# Fitting a nanobody to the helices of a bacterial histidine kinase

An acidic helical surface poses an awkward chemical problem. Its carboxylates are well solvated, so a binder has to replace the water it strips away with well-placed hydrogen bonds or salt bridges, while also covering the small hydrophobic patches between them. The target here is a bacterial signal transduction histidine kinase dimerisation/phosphoacceptor domain-containing protein, and the binder is a nanobody.

Target sequence: MEVPAMPEDSPETLAHKLARWREARNLILSRFNHDVRAPLTAIVGFAELLGDEELTPEQRVYVQRILEATDKIVAILDEVQKVLHEVEQD

Starting nanobody: QVQLQESGGGLVQAGGSLRLSCAASGRTFSLYAMGWFRQAPGKEREFVAAVKRLSGRTYYADSVKGRFTISRDNAKNTVFLQMNSLKPEDTAVYYCAGATRYGRAPSPDDYDYWGKGTQVTVSS

This is the structural model for those sequences.
Amino acid sequence: MEVPAMPEDSPETLAHKLARWREARNLILSRFNHDVRAPLTAIVGFAELLGDEELTPEQRVYVQRILEATDKIVAILDEVQKVLHEVEQD
Amino acid sequence: QVQLQESGGGLVQAGGSLRLSCAASGRTFSLYAMGWFRQAPGKEREFVAAVKRLSGRTYYADSVKGRFTISRDNAKNTVFLQMNSLKPEDTAVYYCAGATRYGRAPSPDDYDYWGKGTQVTVSS
């Protein structure tokens, strides 16, 4: 009589764990992308409004740096969203 | 490298409308702003309108507020200028401009890329 596979290693148990992991990961990533975009939009908006004021050269550099950083974060969020979409398609 | 190409200029009677287009090609994601400037014979180039890429916020010269509308087609990297209620003093060469660094919308020194211009003539 063969020793039965451990319950956590059976094909059904592994399939269940993978499905739960996939769903949790997708939910967390989706919520993170959505919940981060709103405050990022506000940061961009107020930084641009600040940059419309009469600023010292140093202050204008600070605004530029803030907007460059937000642009990079937006690019990362776009990439994560694209990867999440590709994973769901496969 | 970014290339800007204007179109839609022409001759129109006062009170009429015209729609200018500016197609951007190349590394267009590097542009933080696109805008329109104009230059009449014997005058300095003046700001008309601009739109910021990240926020979509629009800016207008006082002389065109309420008559001109700038808009952007994100999918095609194209910026439009809808010009209504045109006046003879709107006669100028209109230039599309793009900025790779953040600056003030009406400052031409903050724009790195320029189109060749399209003539707009408003007859009385």

Numbering is sequential along each chain, with no antibody scheme applied. The target's helices present acidic E48, D52, E68 and D71, hydrophobic V44, L49, V63 and L67, and also G45, G51, R60 and Q64, while a loop adds E53 and E54. All structures here are computed, and every verdict on binding comes from a prediction of the interface rather than a measurement. Each step is compared with the working design, the best one up to that point.

## Step 1: Y102S

The binder's Y102, in CDR3, lies against target E48, G51, V63 and L67. It hydrogen-bonds to the E48 backbone, and its own backbone bonds to Q64. With serine here, the variant underperforms in silico and has no reliable docking arrangement. In this setting the ring probably supplies packing that a small side chain cannot replace. Tyrosine stays.

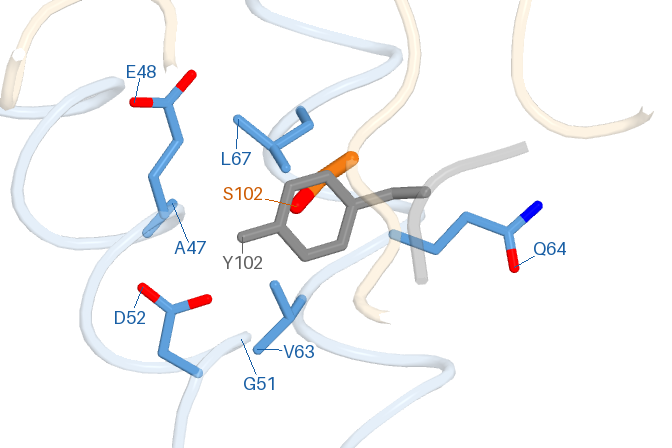
Y102S near target E48, G51, V63 and L67, with the old side chain gray, the new one orange and target residues blue. Only one of the repeated predictions is pictured each time, with dashes for its possible hydrogen bonds; a bond that most other predictions lack is treated as absent in the text.

## Step 2: Y32W, S55T, R57P

In CDR1, Y32 packs against target D71 and hydrogen-bonds to it. In CDR2, S55 bonds to target E48 and R57 rests on L49. Changing all three is expected to reduce affinity, and they are left as they were. The complex is too uncertain to interpret, though losing the tyrosine hydroxyl or constraining CDR2 with proline could each contribute.

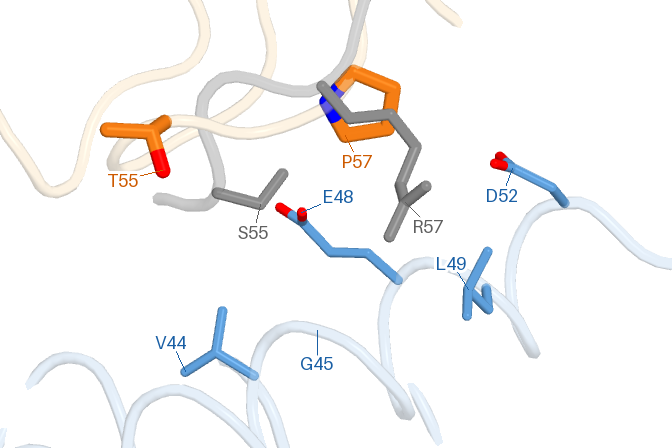
R57P and S55T beside target V44, G45, E48, L49 and D52.

## Step 3: Y59M

Y59 of CDR2 leans on target D52 and hydrogen-bonds to it. The methionine variant underperforms in silico, with no well-defined binding mode. A thioether cannot donate a hydrogen bond to a carboxylate, which may be why. The working design keeps Y59.

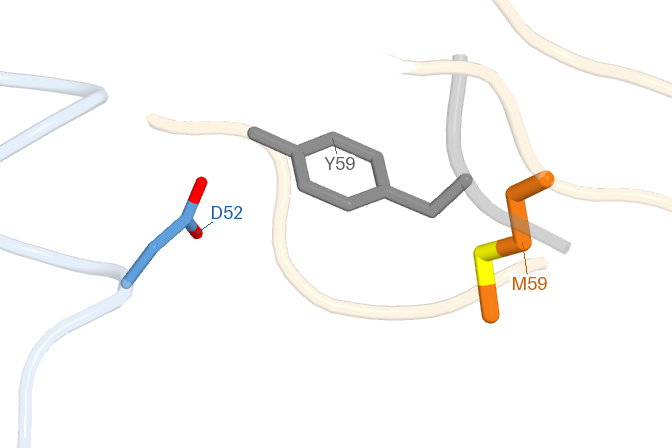
Y59M next to target D52.

## Step 4: G103A

G103, in CDR3, has no persistent contact with the target. Alanine is expected to enhance affinity, and it enters the working design.

The new methyl only grazes target D52. Elsewhere, binder Y32 gains packing on L67, while R57 loosens on L49 and Y59 stops packing on D52. These contacts do not readily explain the gain; alanine may help by narrowing the conformations open to the loop.

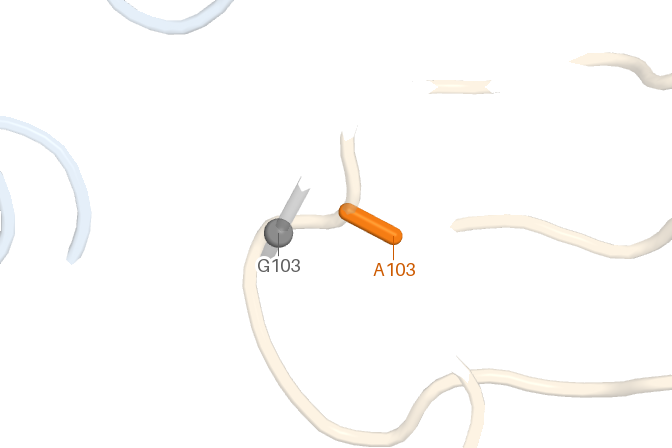
G103A, with no target residue near enough to be drawn.

## Step 5: Y32H, L54S, R57S

Binder Y32 now covers target L67 as well as bonding to D71. L54, in CDR2, sits against V44, L67 and D71, and R57 just brushes L49. The triple variant underperforms badly in silico and is dropped. Its placement is unresolved, but all three side chains shrink, so lost coverage of the hydrophobic patches is a plausible cause.

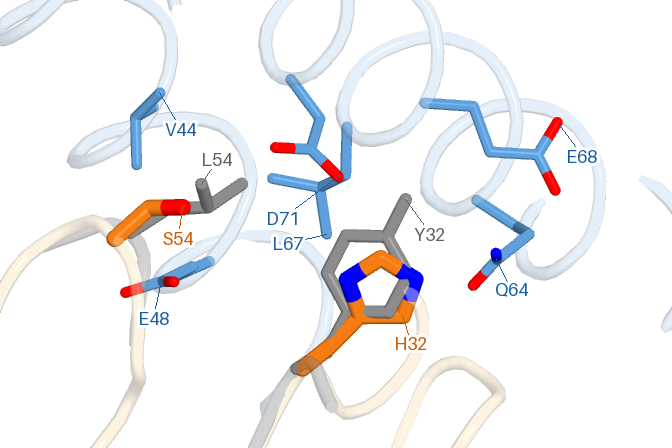
L54S and Y32H, overlaid on the earlier design's pose, near target V44, L67 and D71.

## Step 6: R53Y, R101Y, R104Y

Three binder arginines become tyrosines. R53 in CDR2 forms a salt bridge with target D71, while in CDR3, R101 packs on Q64 and R104 lies against the like-charged R60. A sharp reduction in affinity is expected, and the arginines stay. No convincing complex emerges. Any relief of repulsion at R60 may be outweighed by removing so much positive charge opposite an acidic surface.

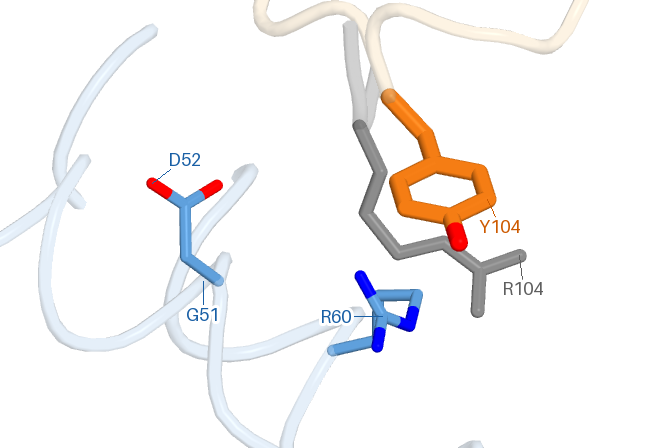
R104Y near target G51, D52 and R60.

## Step 7: T100R, Y102R, R104Y

All three changes fall in CDR3. T100 lightly touches target Q64, and R104 sits against R60. Y102 now packs on G51 and L67, hydrogen-bonds to D52 and keeps its backbone bond to Q64. This combination underperforms by a wide margin in silico and is set aside. Without a dependable model I can only suspect the lost ring at 102, or new positive charge near target R60.

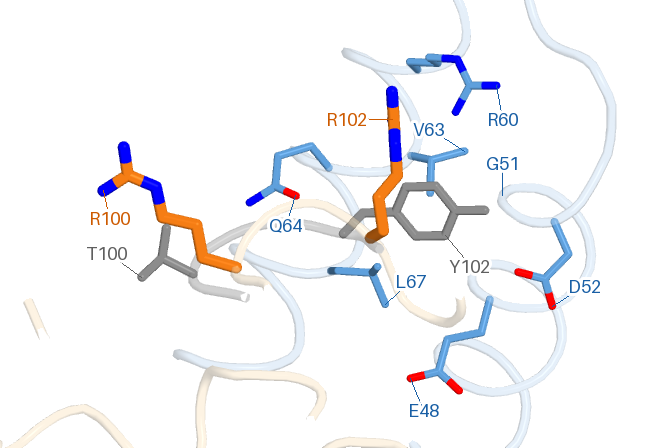
Y102R and T100R, overlaid on the earlier design's pose, near target D52, R60, Q64 and L67.

## Step 8: Y102S

Serine is tried at 102 again, now beside A103, replacing the tyrosine that contacts target G51, D52, Q64 and L67. The change is expected to reduce affinity greatly, and the nanobody finds no settled position. Alanine next door evidently does not make up for the missing tyrosine, so Y102 remains.

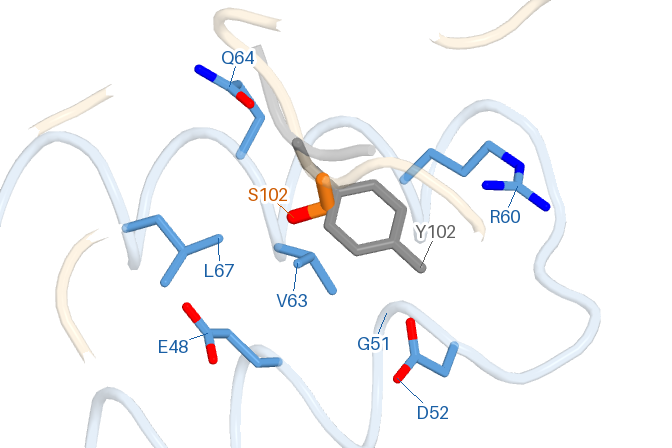
Y102S, overlaid on the earlier design's pose, facing target G51, D52, Q64 and L67.

## Step 9: S30E, R57W, Y102L

S30, in CDR1, makes no lasting target contact, R57 skims target L49, and Y102 spans G51, D52 and L67. In silico, the variant underperforms heavily and is discarded. The docking is too doubtful to assign blame, although leucine lacks the hydroxyl that reaches D52, and glutamate adds negative charge opposite an already acidic partner.

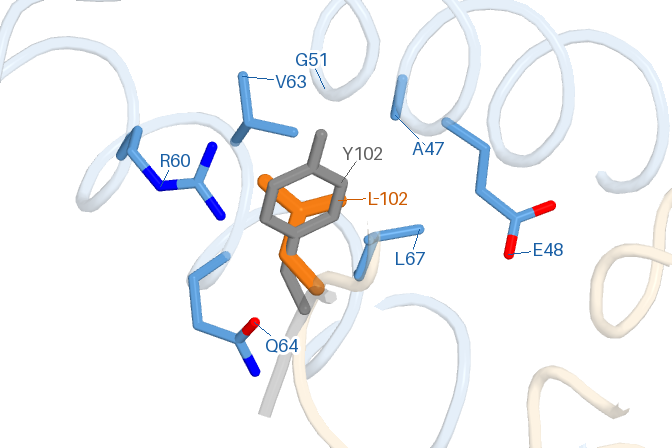
Y102L among target E48, G51, V63 and L67.

## Step 10: R53L, L54R, Y102S

In CDR2, R53 pairs with target D71 and L54 packs on V44, L67 and D71. In CDR3, Y102 contacts G51, D52, Q64 and L67. Together these changes outperform the working design in silico, and all three are carried forward.

R54 takes over the salt bridge to D71, still packs on V44, and bonds to E48 through its backbone. L53 merely grazes E48. S102 hydrogen-bonds to R60, with its backbone bonding to R60 and Q64. Binder Y32 gains packing on Q64, K52 gains a bond to the E48 backbone, R57 returns to L49, and R104 leaves R60.

Arginine seems well suited to position 54, where its aliphatic stem can cover a valine while its tip meets an aspartate. Since Y102S alone loses in both earlier settings, the CDR2 changes probably create an arrangement that accommodates serine. No single change can take the credit.

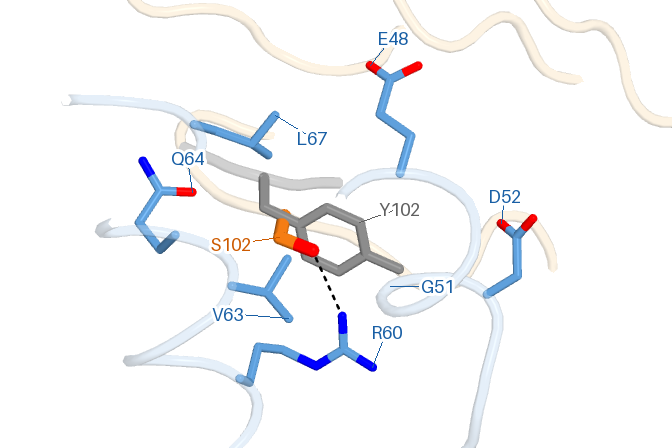
Y102S beside target G51, D52, R60, Q64 and L67.

## Step 11: R104K

Binder R104 now packs on target D52 and E54 and hydrogen-bonds to the D52 backbone. Lysine performs about equally in silico. It keeps the packing on D52 and forms a salt bridge with E54, suggesting that either long cation suits this acidic edge. The working design retains arginine.

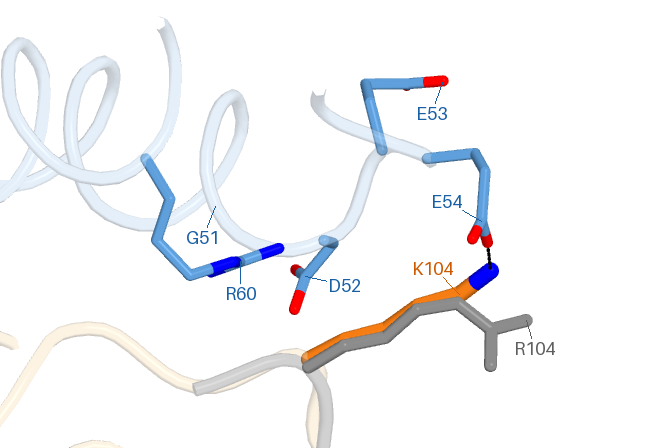
R104K near target D52, E53 and E54.

## Step 12: S102G

Binder S102 hydrogen-bonds to target R60 and uses its backbone to engage both R60 and Q64. Glycine is expected to reduce affinity and is not adopted. Of those bonds, only the backbone link to R60 survives. New salt bridges, from binder R104 to E54 and binder D110 to R60, apparently do not repay the lost bonds and the added flexibility.

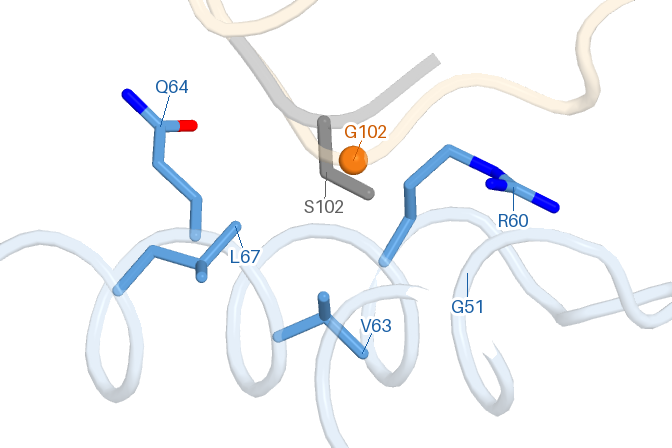
S102G facing target R60 and Q64.

## Step 13: R54I, S55T, S102T

R54 bridges target V44 and D71, S55 bonds to E48 through side chain and backbone, and S102 holds R60 and Q64. Replacing them gives a variant that underperforms severely in silico, so none is kept. No trustworthy structure results. Isoleucine cannot form the D71 salt bridge, and three β-branched residues may also crowd loops that bind through their backbones.

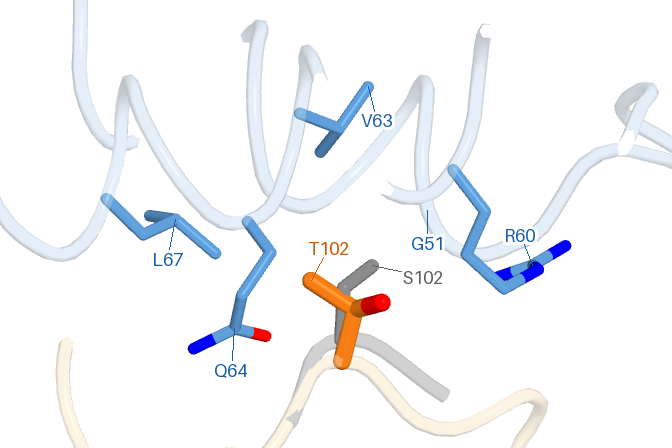
S102T near target R60, V63 and Q64.

## Step 14: R57S

Binder R57 packs on target L49. Shortening it to serine is expected to reduce affinity substantially, so arginine stays. S57 makes no sustained contact, and binder R104 trades its bond to the D52 backbone for a salt bridge with E54, drifting near R60 again. This isolated change suggests that R57 matters more than its modest contact implies, perhaps by covering L49 while bringing positive charge to an acidic neighborhood.

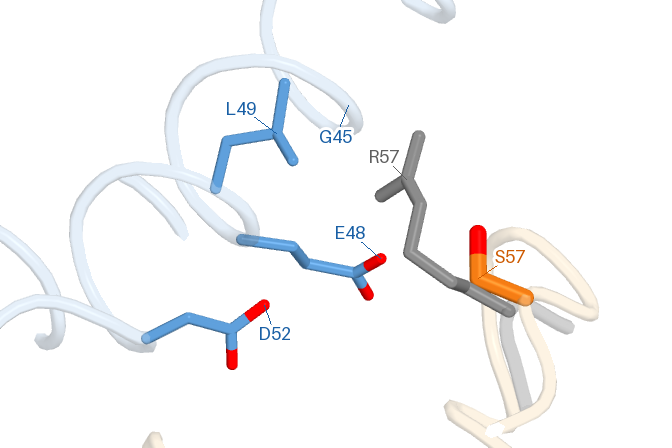
R57S near target G45, E48, L49 and D52.

## Step 15: K52R, R54L, S102Y

K52, in CDR2, packs on target E48, bonds to its backbone and forms a salt bridge with D52. It becomes arginine, while R54, on V44 and D71, and S102, on R60 and Q64, revert to their starting residues. The variant falls far behind in silico and is rejected, with no credible binding geometry. With leucine at both 53 and 54, neither position can pair with D71, which may be part of the cost.

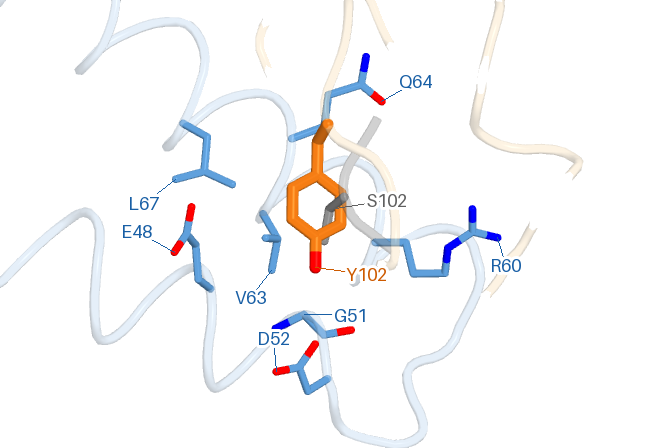
S102Y amid target E48, G51, R60, Q64 and L67.

## Step 16: Y32R, S55R, R57K

Binder Y32 packs on target Q64 and L67 and bonds to D71, S55 bonds to E48, and R57 covers L49. A large drop in affinity is expected from this set, and the working design stands.

R32 packs on L67 and pairs with D71, K57 pairs with D52, and R55 lies on G45 and E48. However, the hydrogen bonds from position 55 and the packing on L49 disappear, and binder K52 loses its hold on E48. Extra salt bridges seem a poor exchange for that close fit.

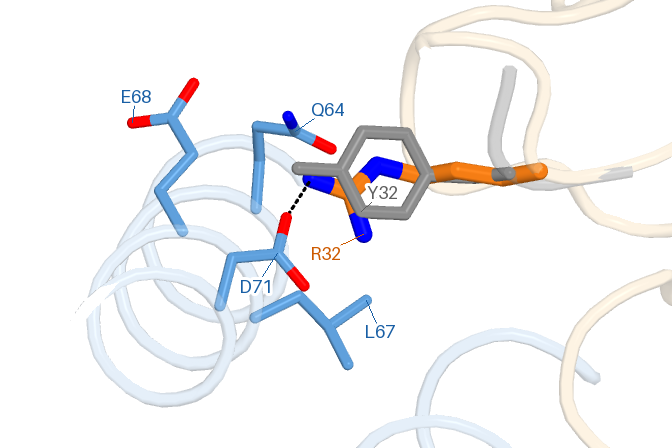
Y32R near target Q64, L67, E68 and D71.

## Step 17: K52S, L53F, D110Q

Binder K52 engages target E48 and D52, whereas L53 only skims E48 and D110, in CDR3, only skims R60. The variant strongly underperforms in silico and goes no further. Its orientation is uncertain. Losing the lysine's salt bridge is the most obvious suspect, though the other changes cannot be cleared.

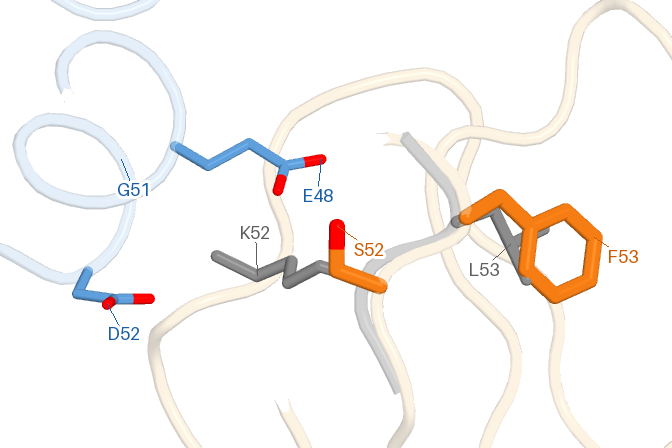
K52S and L53F, overlaid on the earlier design's pose, beside target E48, G51 and D52.

## Step 18: Y32R, K52R, A103T

Y32 contacts target Q64, L67 and D71, K52 holds E48 and D52, and A103 lightly touches G51 and R60. These changes are expected to reduce affinity considerably and are not retained.

R32 pairs with D71 but loses the tyrosine's packing. R52 keeps the D52 salt bridge without the bond to the E48 backbone, and T103 has no stable contact. Binder R101 also leaves Q64 and S102 releases R60, so a loosened CDR3 may account for much of the loss.

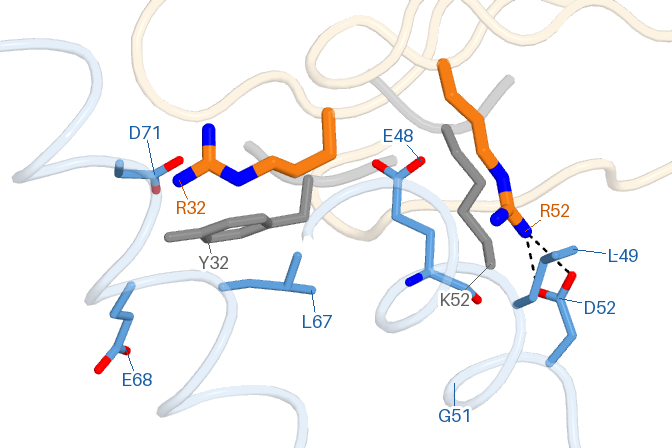
Y32R and K52R near target E48, D52, L67 and D71.

## Step 19: Y32V, R101F, S102Y

Binder Y32 reaches target Q64, L67 and D71, R101 rests on Q64, and S102 bonds to R60 and Q64. In silico, this variant underperforms markedly, leaving the working design unchanged.

F101 still packs on Q64, and Y102 settles against E48, G51, V63 and L67 while bonding to D52. But V32 loses touch with the target, position 102 no longer bonds to R60, and binder K52 and R104 lose their bonds to the target backbone. The restored ring apparently cannot offset these losses.

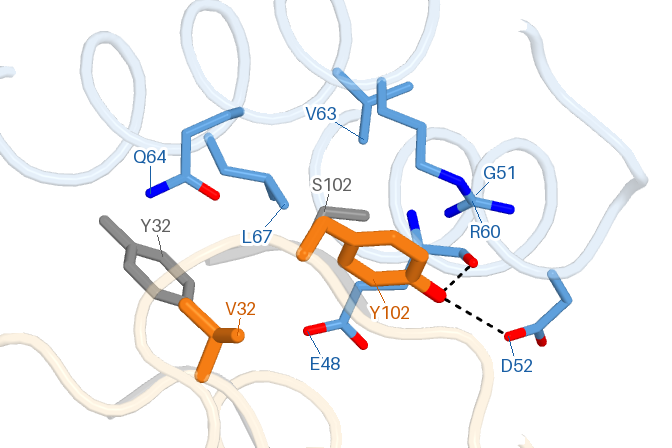
S102Y and Y32V near target E48, G51, V63, Q64 and L67.

## What this target wants from a binder

The best design is the one from step 10, carrying R53L, L54R, Y102S and G103A. It far outperforms the starting nanobody in silico, although its predicted interface is only moderately confident.

Final nanobody: QVQLQESGGGLVQAGGSLRLSCAASGRTFSLYAMGWFRQAPGKEREFVAAVKLRSGRTYYADSVKGRFTISRDNAKNTVFLQMNSLKPEDTAVYYCAGATRSARAPSPDDYDYWGKGTQVTVSS

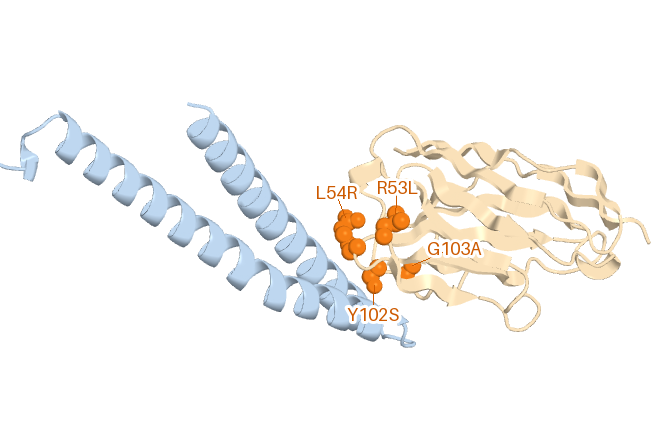
The final complex, with the target pale blue, the binder pale orange and side chains that differ from the start as orange spheres.

The predictions favor long cations in CDR2 that also pack: K52 on target E48 and D52, R54 across V44 and D71, and R57 over L49. Around them they favor hydroxyl donors for the carboxylates, with binder S55 at E48, Y59 at D52 and Y32 at D71, the last also covering Q64 and L67. Of these positions, only 57 and 59 are tested singly.

In CDR3, the modelled interface has R101 on target Q64, prefers alanine to glycine at 103, and accepts arginine or lysine at 104 beside D52 and E54. Position 102 depends on its surroundings: tyrosine is favored with the original CDR2, whereas serine, bonding to target R60 and Q64, works alongside L53 and R54.

The predictions argue against shortening R57, replacing Y59 with methionine or reducing S102 to glycine. More tentatively, they discourage leaving target D71 without a cationic partner, or gaining salt bridges at the expense of packing and hydrogen bonds.